# Mutating an antibody Fv against MshE

The target is the MSHA biogenesis protein MshE from Gammaproteobacteria, possibly a single domain of it.

Target sequence: MKASDIHIEPDDTVVRIRQRVDGVLQEHVMKEKRITSALVLRLKLMSGLDISEKRIPQDGRFSVRVANHDIDIRLSTLPTQFGESVVMRLLDQSAAAIVLTTRACLKKCLLVSAI

Starting Fv, numbered sequentially along each chain: VH: DVQLQESGPSLVKPSQTLSLTCSVTGDSITKNNWSWIRKFPGNRLEYMGYVSVDGGASYNPSLKSRISITRDTSKNQYYLDLNSVTTEDTATYYCANQRGAYWGQGTLVTVSA VL: DIVLTQSPATLSVTPGNSVSLSCRASQSVEFAFHWYQQKSHESPRLLIKYISYPASGIPSRFSGSGSGTDFTLSINSVETEDFGMYFCQQRDSRPDTFGGGTKLEIK

Here is the predicted structure of the unmutated complex.
Amino acid sequence: MKASDIHIEPDDTVVRIRQRVDGVLQEHVMKEKRITSALVLRLKLMSGLDISEKRIPQDGRFSVRVANHDIDIRLSTLPTQFGESVVMRLLDQSAAAIVLTTRACLKKCLLVSAI
Amino acid sequence: DVQLQESGPSLVKPSQTLSLTCSVTGDSITKNNWSWIRKFPGNRLEYMGYVSVDGGASYNPSLKSRISITRDTSKNQYYLDLNSVTTEDTATYYCANQRGAYWGQGTLVTVSA
Amino acid sequence: DIVLTQSPATLSVTPGNSVSLSCRASQSVEFAFHWYQQKSHESPRLLIKYISYPASGIPSRFSGSGSGTDFTLSINSVETEDFGMYFCQQRDSRPDTFGGGTKLEIK
Repeated sequence: MKASDIHIEPDDTVVRIRQRVDGVLQEHVMKEKRITSALVLRLKLMSGLDISEKRIPQDGRFSVRVANHDIDIRLSTLPTQFGESVVMRLLDQSAAAIVLTTRACLKKCLLVSAI
Repeated sequence: DVQLQESGPSLVKPSQTLSLTCSVTGDSITKNNWSWIRKFPGNRLEYMGYVSVDGGASYNPSLKSRISITRDTSKNQYYLDLNSVTTEDTATYYCANQRGAYWGQGTLVTVSA
Repeated sequence: DIVLTQSPATLSVTPGNSVSLSCRASQSVEFAFHWYQQKSHESPRLLIKYISYPASGIPSRFSGSGSGTDFTLSINSVETEDFGMYFCQQRDSRPDTFGGGTKLEIK
């Protein structure tokens, strides 16, 4: 199984999370942009990026523990007219590990937004 | 204004553990990833590793079993422990945030009998 | 490990002239490529981040360029405070690595 990039792409009113797994594009649409902004902020913090800088591309790294396995993630940001787009790159892992990693990131976003 | 300051012994005997502290002022250490970098005689720089905002760490594979980077958020400090040192670990040690925007002044650590 | 090779090792220049410092990577580096300055008895100072973006407070005479394996730091009209060591860094592949440095000195 090959590692697949996860793309978090803001649009005018929604944010799209896209991932290609074994050549098949998977997409999730998040309709609440406020929750997605919190997700991007959390990912930038975890990756050691400058959270006050939104106008240049940035690149960083973090680790996530999934099912007793630490997965290293490289995170890149790119400014767009609708906010920052994010690409997360994982090592080649099983589809289950990729799905669990995506769910873990979303869960952490919900905890941040609870305030 | 964020400032970093290394502290610890300047002389360590071979086979012992080198332990350094980085004191951070001007912001909470929970708002950055924090690194240790060392500079050997001859101007060679080596990235040692970092501790992240959630307290996890990642290390240079060349140091893997000897290195520990930890933090204490209540003291706003993070730490380097390097086990089983040899004279080849003699270097100037720097603390820095991961993206390299803030650096300490550096501290020379000599490993000698 | 990605090995970064800086050339020349020493570069002598008369203040007012322009110079270019080279950094060649053993493997392609996509974006996470940075330049640092270190003057005598000082800590490293970030000059250029992400190939071409100046860090905060860096004079406009410093610029960065390159792609793939070839990267360049340019200093237009070198000033006396610019003398010292210059290091390239990649953070594209673990472990993060630095070049061996170029010493910029007065001619």

All structures and binding changes described here are computed predictions rather than experimental observations.

## Heavy-chain N33V

Heavy-chain N33V scores about level with the parent sequence, which is kept. In CDR-H1, Asn33 hydrogen-bonds to the backbone of target Met46 and rests against Gly48. Valine cannot make that bond with its side chain, and instead lies against target Ser47 and Gly48. Elsewhere, heavy-chain Tyr50, Ser52 and Gln98 pick up contacts, while Val53 loses touch with target Leu45. The gains and losses appear to cancel.

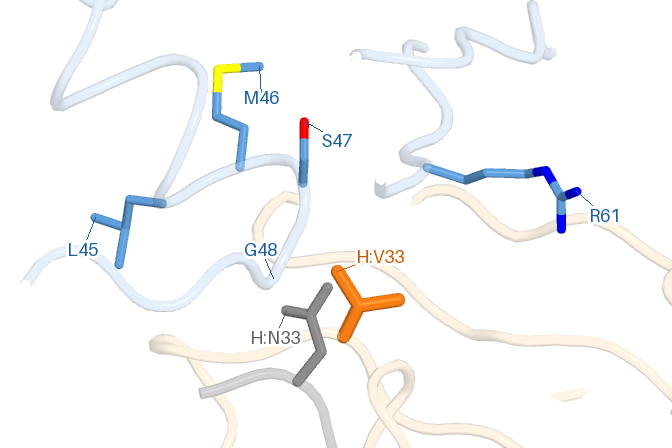
Heavy-chain N33V near target Met46, Ser47 and Gly48, with the old side chain in gray, the new one in orange and target residues in blue. These views use one predicted model apiece and draw its polar contacts as dashes; the description keeps to bonds found in a majority of the models.

## Heavy-chain N33V + Q98D and light-chain Y50T

The combination of heavy-chain N33V + Q98D and light-chain Y50T scores above the parent sequence and replaces it. Heavy-chain Val33 sits against target Ser47. In CDR-H3, Gln98 only grazes the target, whereas the negatively charged Asp98 forms a salt bridge with target Arg61.

In CDR-L2, Tyr50 covers target Gln58 and Asp59 and bonds to the Asp59 backbone. The smaller threonine touches target Pro57 and bonds to that backbone instead. Light-chain His34 also gains a hydrogen bond to target Asp59, although a few other contacts are lost. Since N33V alone is neutral, the gain probably needs one or both of the other mutations, but their shares cannot be separated.

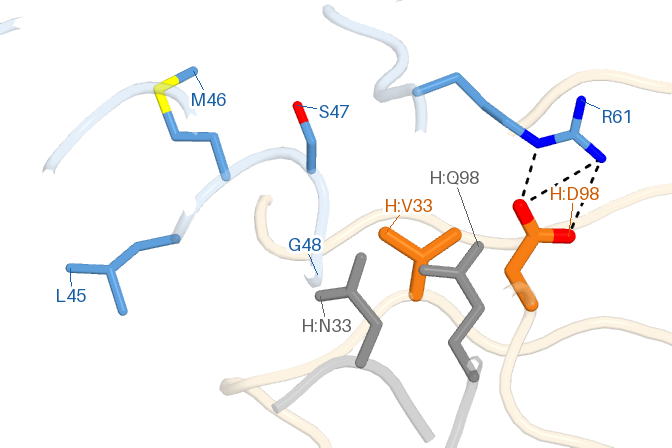
Heavy-chain N33V + Q98D near target Met46, Ser47, Gly48 and Arg61.

## Light-chain A32G

With light-chain A32G, the mutant scores on a par with the parent sequence and is set aside. The methyl group of Ala32, in CDR-L1, leans on target Asp59, and glycine leaves almost no contact there. This small patch of packing seems to contribute little.

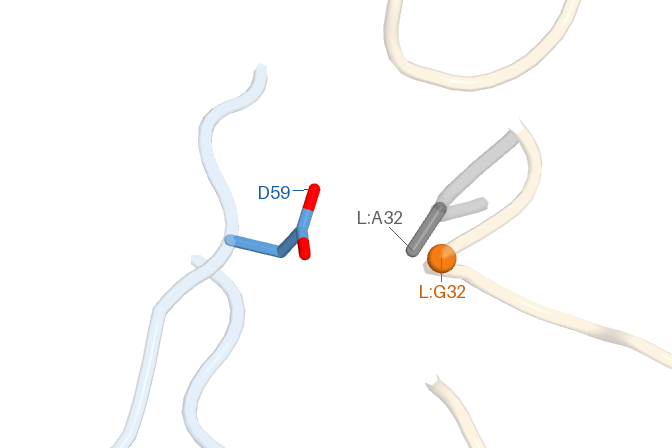
Light-chain A32G beside target Asp59.

## Heavy-chain S58G

Heavy-chain S58G scores neither above nor below the parent sequence, so serine stays. Ser58 in CDR-H2 lies against target Asp72, which glycine only brushes. Light-chain Arg91 gains contact with target Asp59, while light-chain Asp96 loses a salt bridge to target Arg74. The serine side chain looks dispensable.

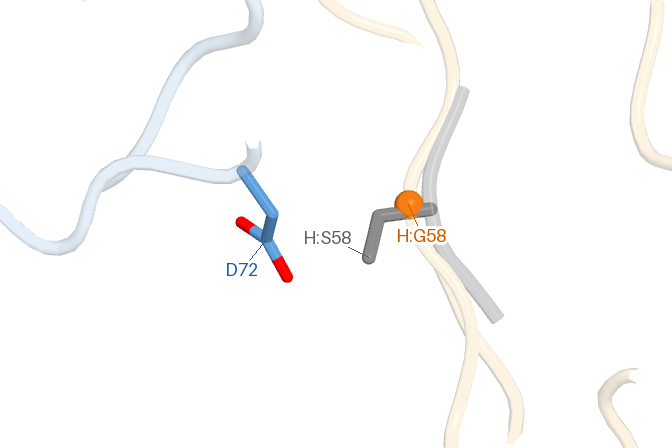
Heavy-chain S58G beside target Asp72.

## Heavy-chain V53L

The heavy-chain V53L mutant scores much like the parent sequence and is not adopted. Valine and leucine at this CDR-H2 position both touch target Met46, a natural partner for a hydrophobic side chain. The extra carbon finds no new partner, and minor shifts elsewhere include the loss of the salt bridge from light-chain Glu30 to target Arg89.

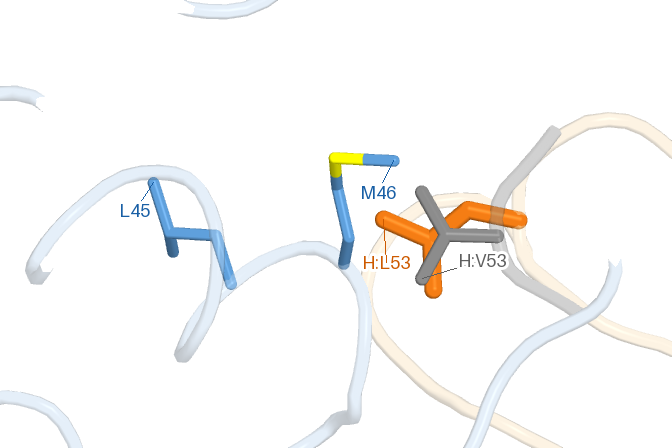
Heavy-chain V53L near target Leu45 and Met46.

## Light-chain D92Y

Light-chain D92Y scores above the parent sequence and is carried forward. In the starting design, this CDR-L3 aspartate forms a salt bridge with target Arg74, but in the current parent sequence it hardly reaches that residue. Tyrosine packs against target Arg89 and hydrogen-bonds to it through its own backbone.

Arginine offers a long chain and a flat end for a large side chain to lie against, which plausibly explains the gain. Light-chain Phe31 also reaches target Leu78, and heavy-chain Arg99 engages target Gly48 and Asp50. The improvement comes despite the loss of the salt bridge between light-chain Glu30 and target Arg89.

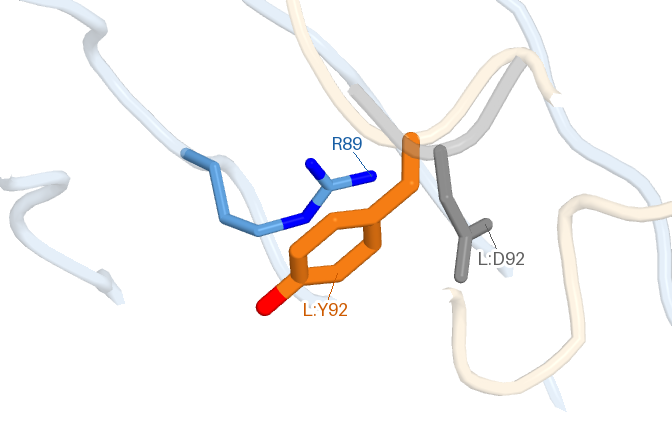
Light-chain D92Y beside target Arg89.

## Light-chain R94V

Light-chain R94V scores roughly even with the parent sequence, which remains in place. Arg94 in CDR-L3 forms a salt bridge with the target's Asp92. Valine gives up that charge pair and touches target Asp72 instead. Either the new contact compensates or the salt bridge is worth little, as is common when water can compete for the charges.

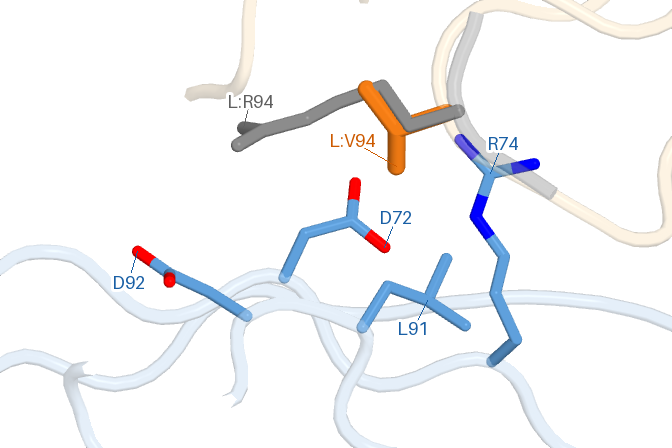
Light-chain R94V near target Asp72, Arg74, Leu91 and Asp92.

## Heavy-chain R99Y

After heavy-chain R99Y, the mutant scores about the same as the parent sequence, and arginine is retained. Arg99 in CDR-H3 bonds to the backbone of target Gly48 and runs along Leu49 and Asp50. Tyrosine makes only glancing contact with target Leu49, Gln58 and Asp59. The lost contacts would suggest a penalty, so they do not explain this result.

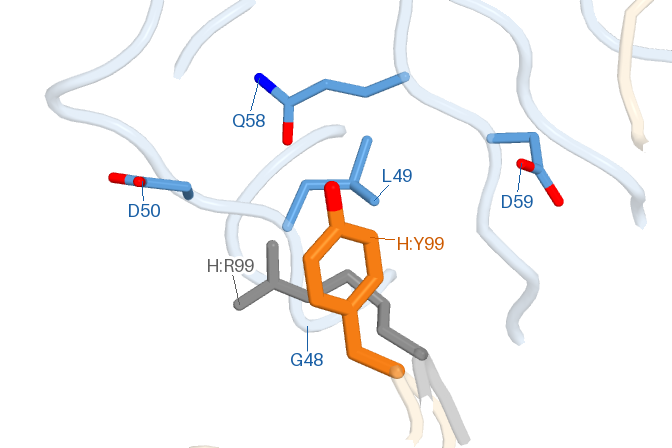
Heavy-chain R99Y near target Gly48, Leu49, Asp50, Gln58 and Asp59.

## Light-chain S93Y

Light-chain S93Y scores alongside the parent sequence and is left behind. Ser93 in CDR-L3 is at the fringe of target Arg74 and Arg89, and even the much larger tyrosine only skims Arg74. Heavy-chain Arg99 loses its bond to target Gly48. An aromatic ring apparently adds little when it finds no surface to settle on.

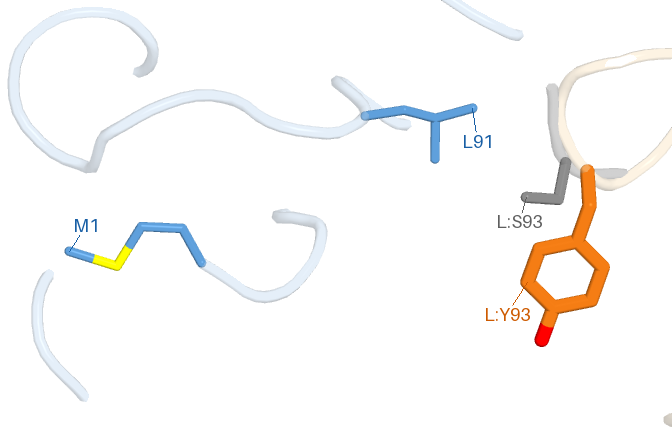
Light-chain S93Y with target Met1 and Leu91.

## Light-chain Y53F + R91Y + R94Y

The light-chain Y53F + R91Y + R94Y mutant scores far below the parent sequence and is discarded. In the parent sequence, light-chain Tyr53 of CDR-L2 covers target Ile56 and Pro57. Arg91 of CDR-L3 holds target Asp59 through a salt bridge and a backbone hydrogen bond, and Arg94 pairs with target Asp92.

The mutant's position on the target is too uncertain for its contacts to be described. Replacing two positive charges with bulky rings may disrupt the fit against these acidic residues, but no single mutation can be blamed.

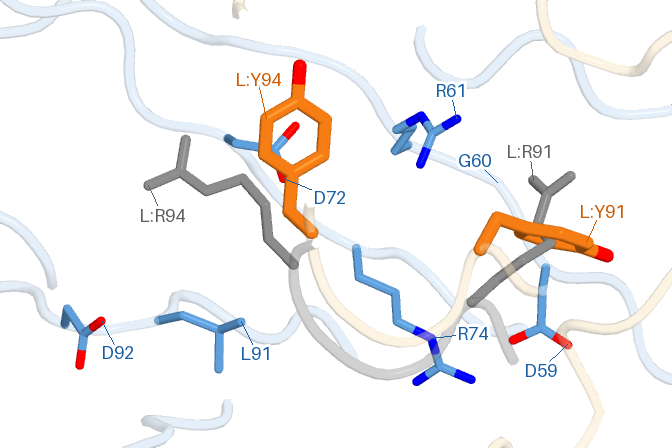
Light-chain R91Y + R94Y near target Asp59, Arg61, Asp72, Arg74 and Asp92.

## Light-chain Y92R

Light-chain Y92R scores close to the parent sequence, so tyrosine stays. Arginine still packs against target Arg89, although it loses the backbone hydrogen bond and brings two positive charges together. That both residues serve suggests this position values a large side chain in contact with Arg89 more than a complementary charge.

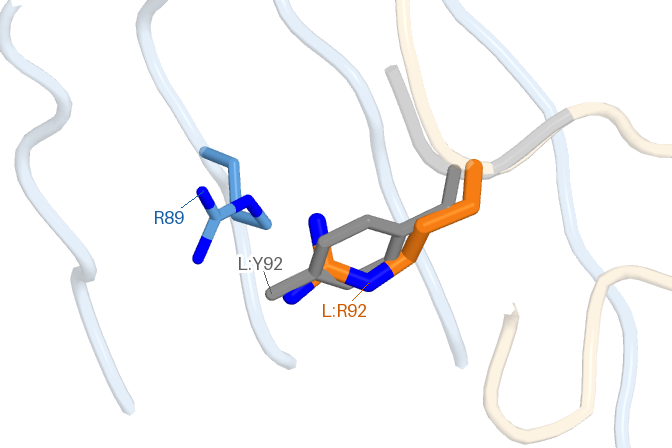
Light-chain Y92R beside target Arg89.

## Heavy-chain S58K

Heavy-chain S58K scores below the parent sequence and is dropped. Ser58 here hydrogen-bonds to target Asp72. Lysine stretches across target Asp70, Ile71 and Asp72 and bonds to the Asp70 backbone, but forms no salt bridge with either aspartate.

Although light-chain Arg94 gains a salt bridge to target Asp72, neighboring heavy-chain Ala57 loses its backbone bond to target Ser63. Heavy-chain Arg99 and light-chain Arg91 also lose packing. Since glycine is tolerated here, the likely problem is a long, charged side chain unsettling its surroundings.

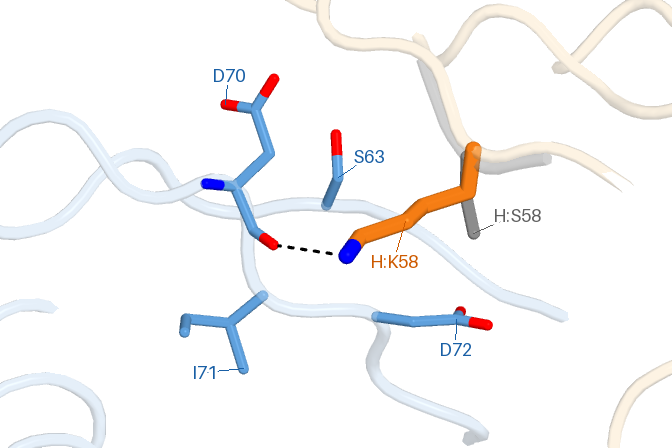
Heavy-chain S58K near target Ser63, Asp70, Ile71 and Asp72.

## Heavy-chain G56S and light-chain T50K + Y92I

Together, heavy-chain G56S and light-chain T50K + Y92I score below the parent sequence, and none is kept. Heavy-chain Ser56 in CDR-H2 touches target Ser63, which glycine scarcely reaches. Light-chain Lys50 extends over target Pro57, Gln58 and Asp59, trading threonine's bond to the Pro57 backbone for one to target Ser76. Light-chain Ile92 still touches target Arg89 but lacks the backbone bond.

Some contacts appear elsewhere, while heavy-chain Ala57 and Arg99 lose their bonds to target Ser63 and Gly48. The decline cannot be assigned to one mutation, but touching more residues at the mutated positions does not ensure stronger predicted binding.

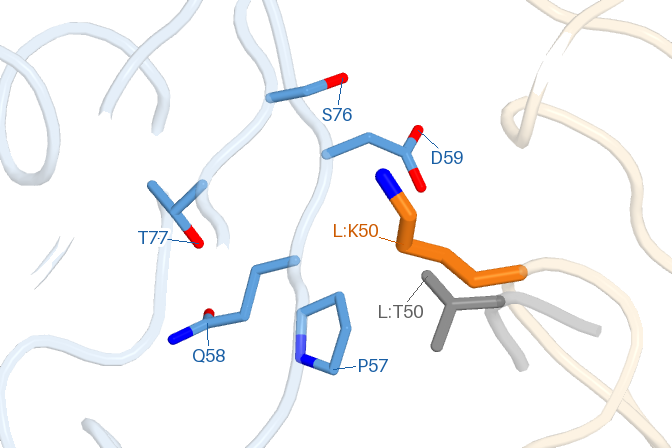
Light-chain T50K near target Pro57, Gln58, Asp59 and Ser76.

## Light-chain R94S

Light-chain R94S scores comparably to the parent sequence and is not taken up. Serine loses the salt bridge to target Asp92 and makes only faint contact with target Asp72, Arg74 and Leu91. Heavy-chain Ser58 also loses its bond to target Asp72. With valine and serine both tolerated, the Arg94 salt bridge appears to be optional.

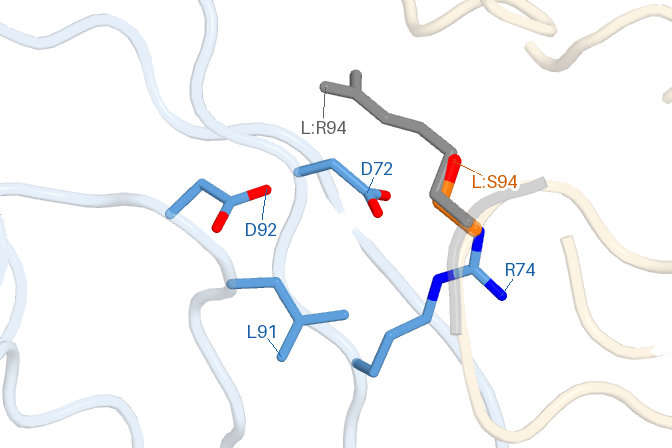
Light-chain R94S near target Asp72, Arg74, Leu91 and Asp92.

## Heavy-chain S52D

The heavy-chain S52D mutant scores above the parent sequence and takes its place. Ser52 in CDR-H2 simply rests against target Phe62. Aspartate hydrogen-bonds to both the backbone and the side chain of target Ser63, and forms a salt bridge with target Lys108. Nearby heavy-chain Asp54 also comes into contact with Lys108.

One short carboxylate thus meets two hydrogen-bond donors and a positive charge. This match probably accounts for the gain, outweighing the lost bond between heavy-chain Ser58 and target Asp72.

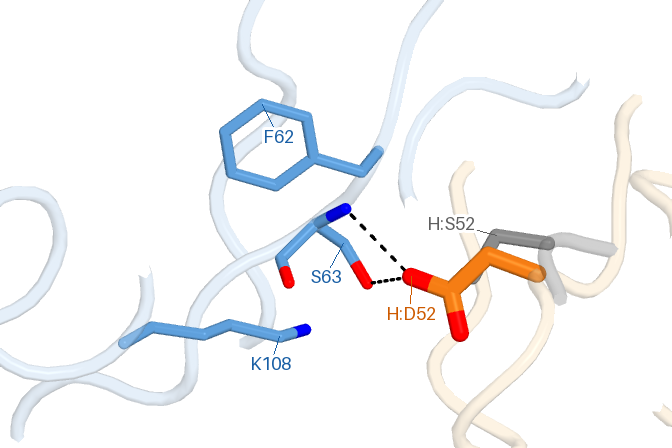
Heavy-chain S52D near target Phe62, Ser63 and Lys108.

## Light-chain R91S

Light-chain R91S scores below the parent sequence, so arginine is kept. Arg91 packs against target Asp59, bonds to its backbone and pairs with its charge, at the price of lying near the positive target Arg61. Serine removes that repulsion, makes a hydrogen bond to Asp59 and keeps the backbone bond to target Arg74, but loses the salt bridge and packing.

The contacts of heavy-chain Asp52 and Asp54 with target Lys108 also weaken. Arginine's reach and charge seem to be worth more than the repulsion costs, which would also fit the decline of the triple mutant containing R91Y.

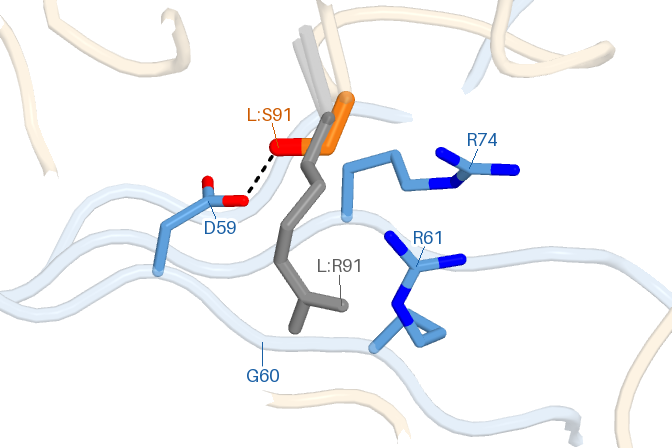
Light-chain R91S near target Asp59, Gly60, Arg61 and Arg74.

## Light-chain H34R

With light-chain H34R, the mutant scores far below the parent sequence and is rejected. His34 in CDR-L1 hydrogen-bonds to target Asp59. Arginine might seem a good partner for that acid, yet it makes no stable contact with the target.

Heavy-chain Val33 loses target Ser47, and heavy-chain Tyr50 loses both its packing and its hydrogen bond with target Phe62. New contacts form elsewhere, including one from heavy-chain Asp54 to target Arg42. Changes across both chains suggest that arginine fits poorly here and shifts the whole Fv.

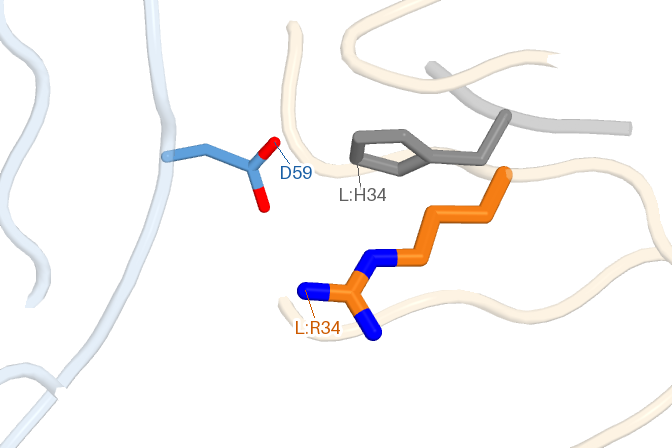
Light-chain H34R beside target Asp59.

## The resulting design

The best design carries heavy-chain N33V + S52D + Q98D and light-chain Y50T + D92Y. It scores far above the starting design, and its interface is predicted with confidence.

Final sequences: VH: DVQLQESGPSLVKPSQTLSLTCSVTGDSITKNVWSWIRKFPGNRLEYMGYVDVDGGASYNPSLKSRISITRDTSKNQYYLDLNSVTTEDTATYYCANDRGAYWGQGTLVTVSA VL: DIVLTQSPATLSVTPGNSVSLSCRASQSVEFAFHWYQQKSHESPRLLIKTISYPASGIPSRFSGSGSGTDFTLSINSVETEDFGMYFCQQRYSRPDTFGGGTKLEIK

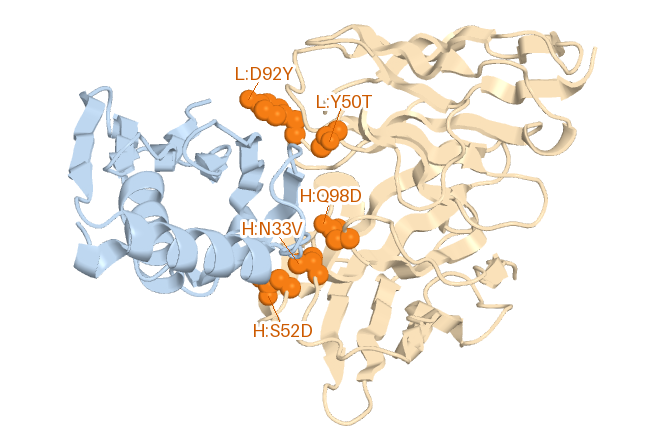
The whole final complex, with the target in pale blue, the Fv in pale orange and side chains that differ from the start as orange spheres.

## What MshE wants from a binder

The predictions favor a precise polar fit to the target strand running from Asp59 to Ser63. Target Asp59 is best served by light-chain His34 as a compact hydrogen-bond partner and Arg91 as a long, positive one. Target Ser63 and Lys108 favor aspartate at heavy-chain position 52. Target Arg61 pairs with heavy-chain Asp98 and light-chain Asp96, though the value of each is not isolated.

The favored packing comes from a large side chain, tyrosine or arginine, at light-chain position 92 against target Arg89. In the modelled complex, heavy-chain Tyr50 also covers target Arg61 and Phe62, while light-chain Phe31, Thr50 and Tyr53 surround target Pro57.

Heavy-chain positions 33, 53 and 99 and light-chain positions 32, 93 and 94 tolerate the single mutations tried, and heavy-chain position 58 accepts serine or glycine. The predictions argue against shortening light-chain Arg91 to serine, and against long, positive side chains at light-chain position 34 or heavy-chain position 58. A nearby acid on the target is not reason enough to add a positive charge, because the side chain must also fit without displacing the contacts around it.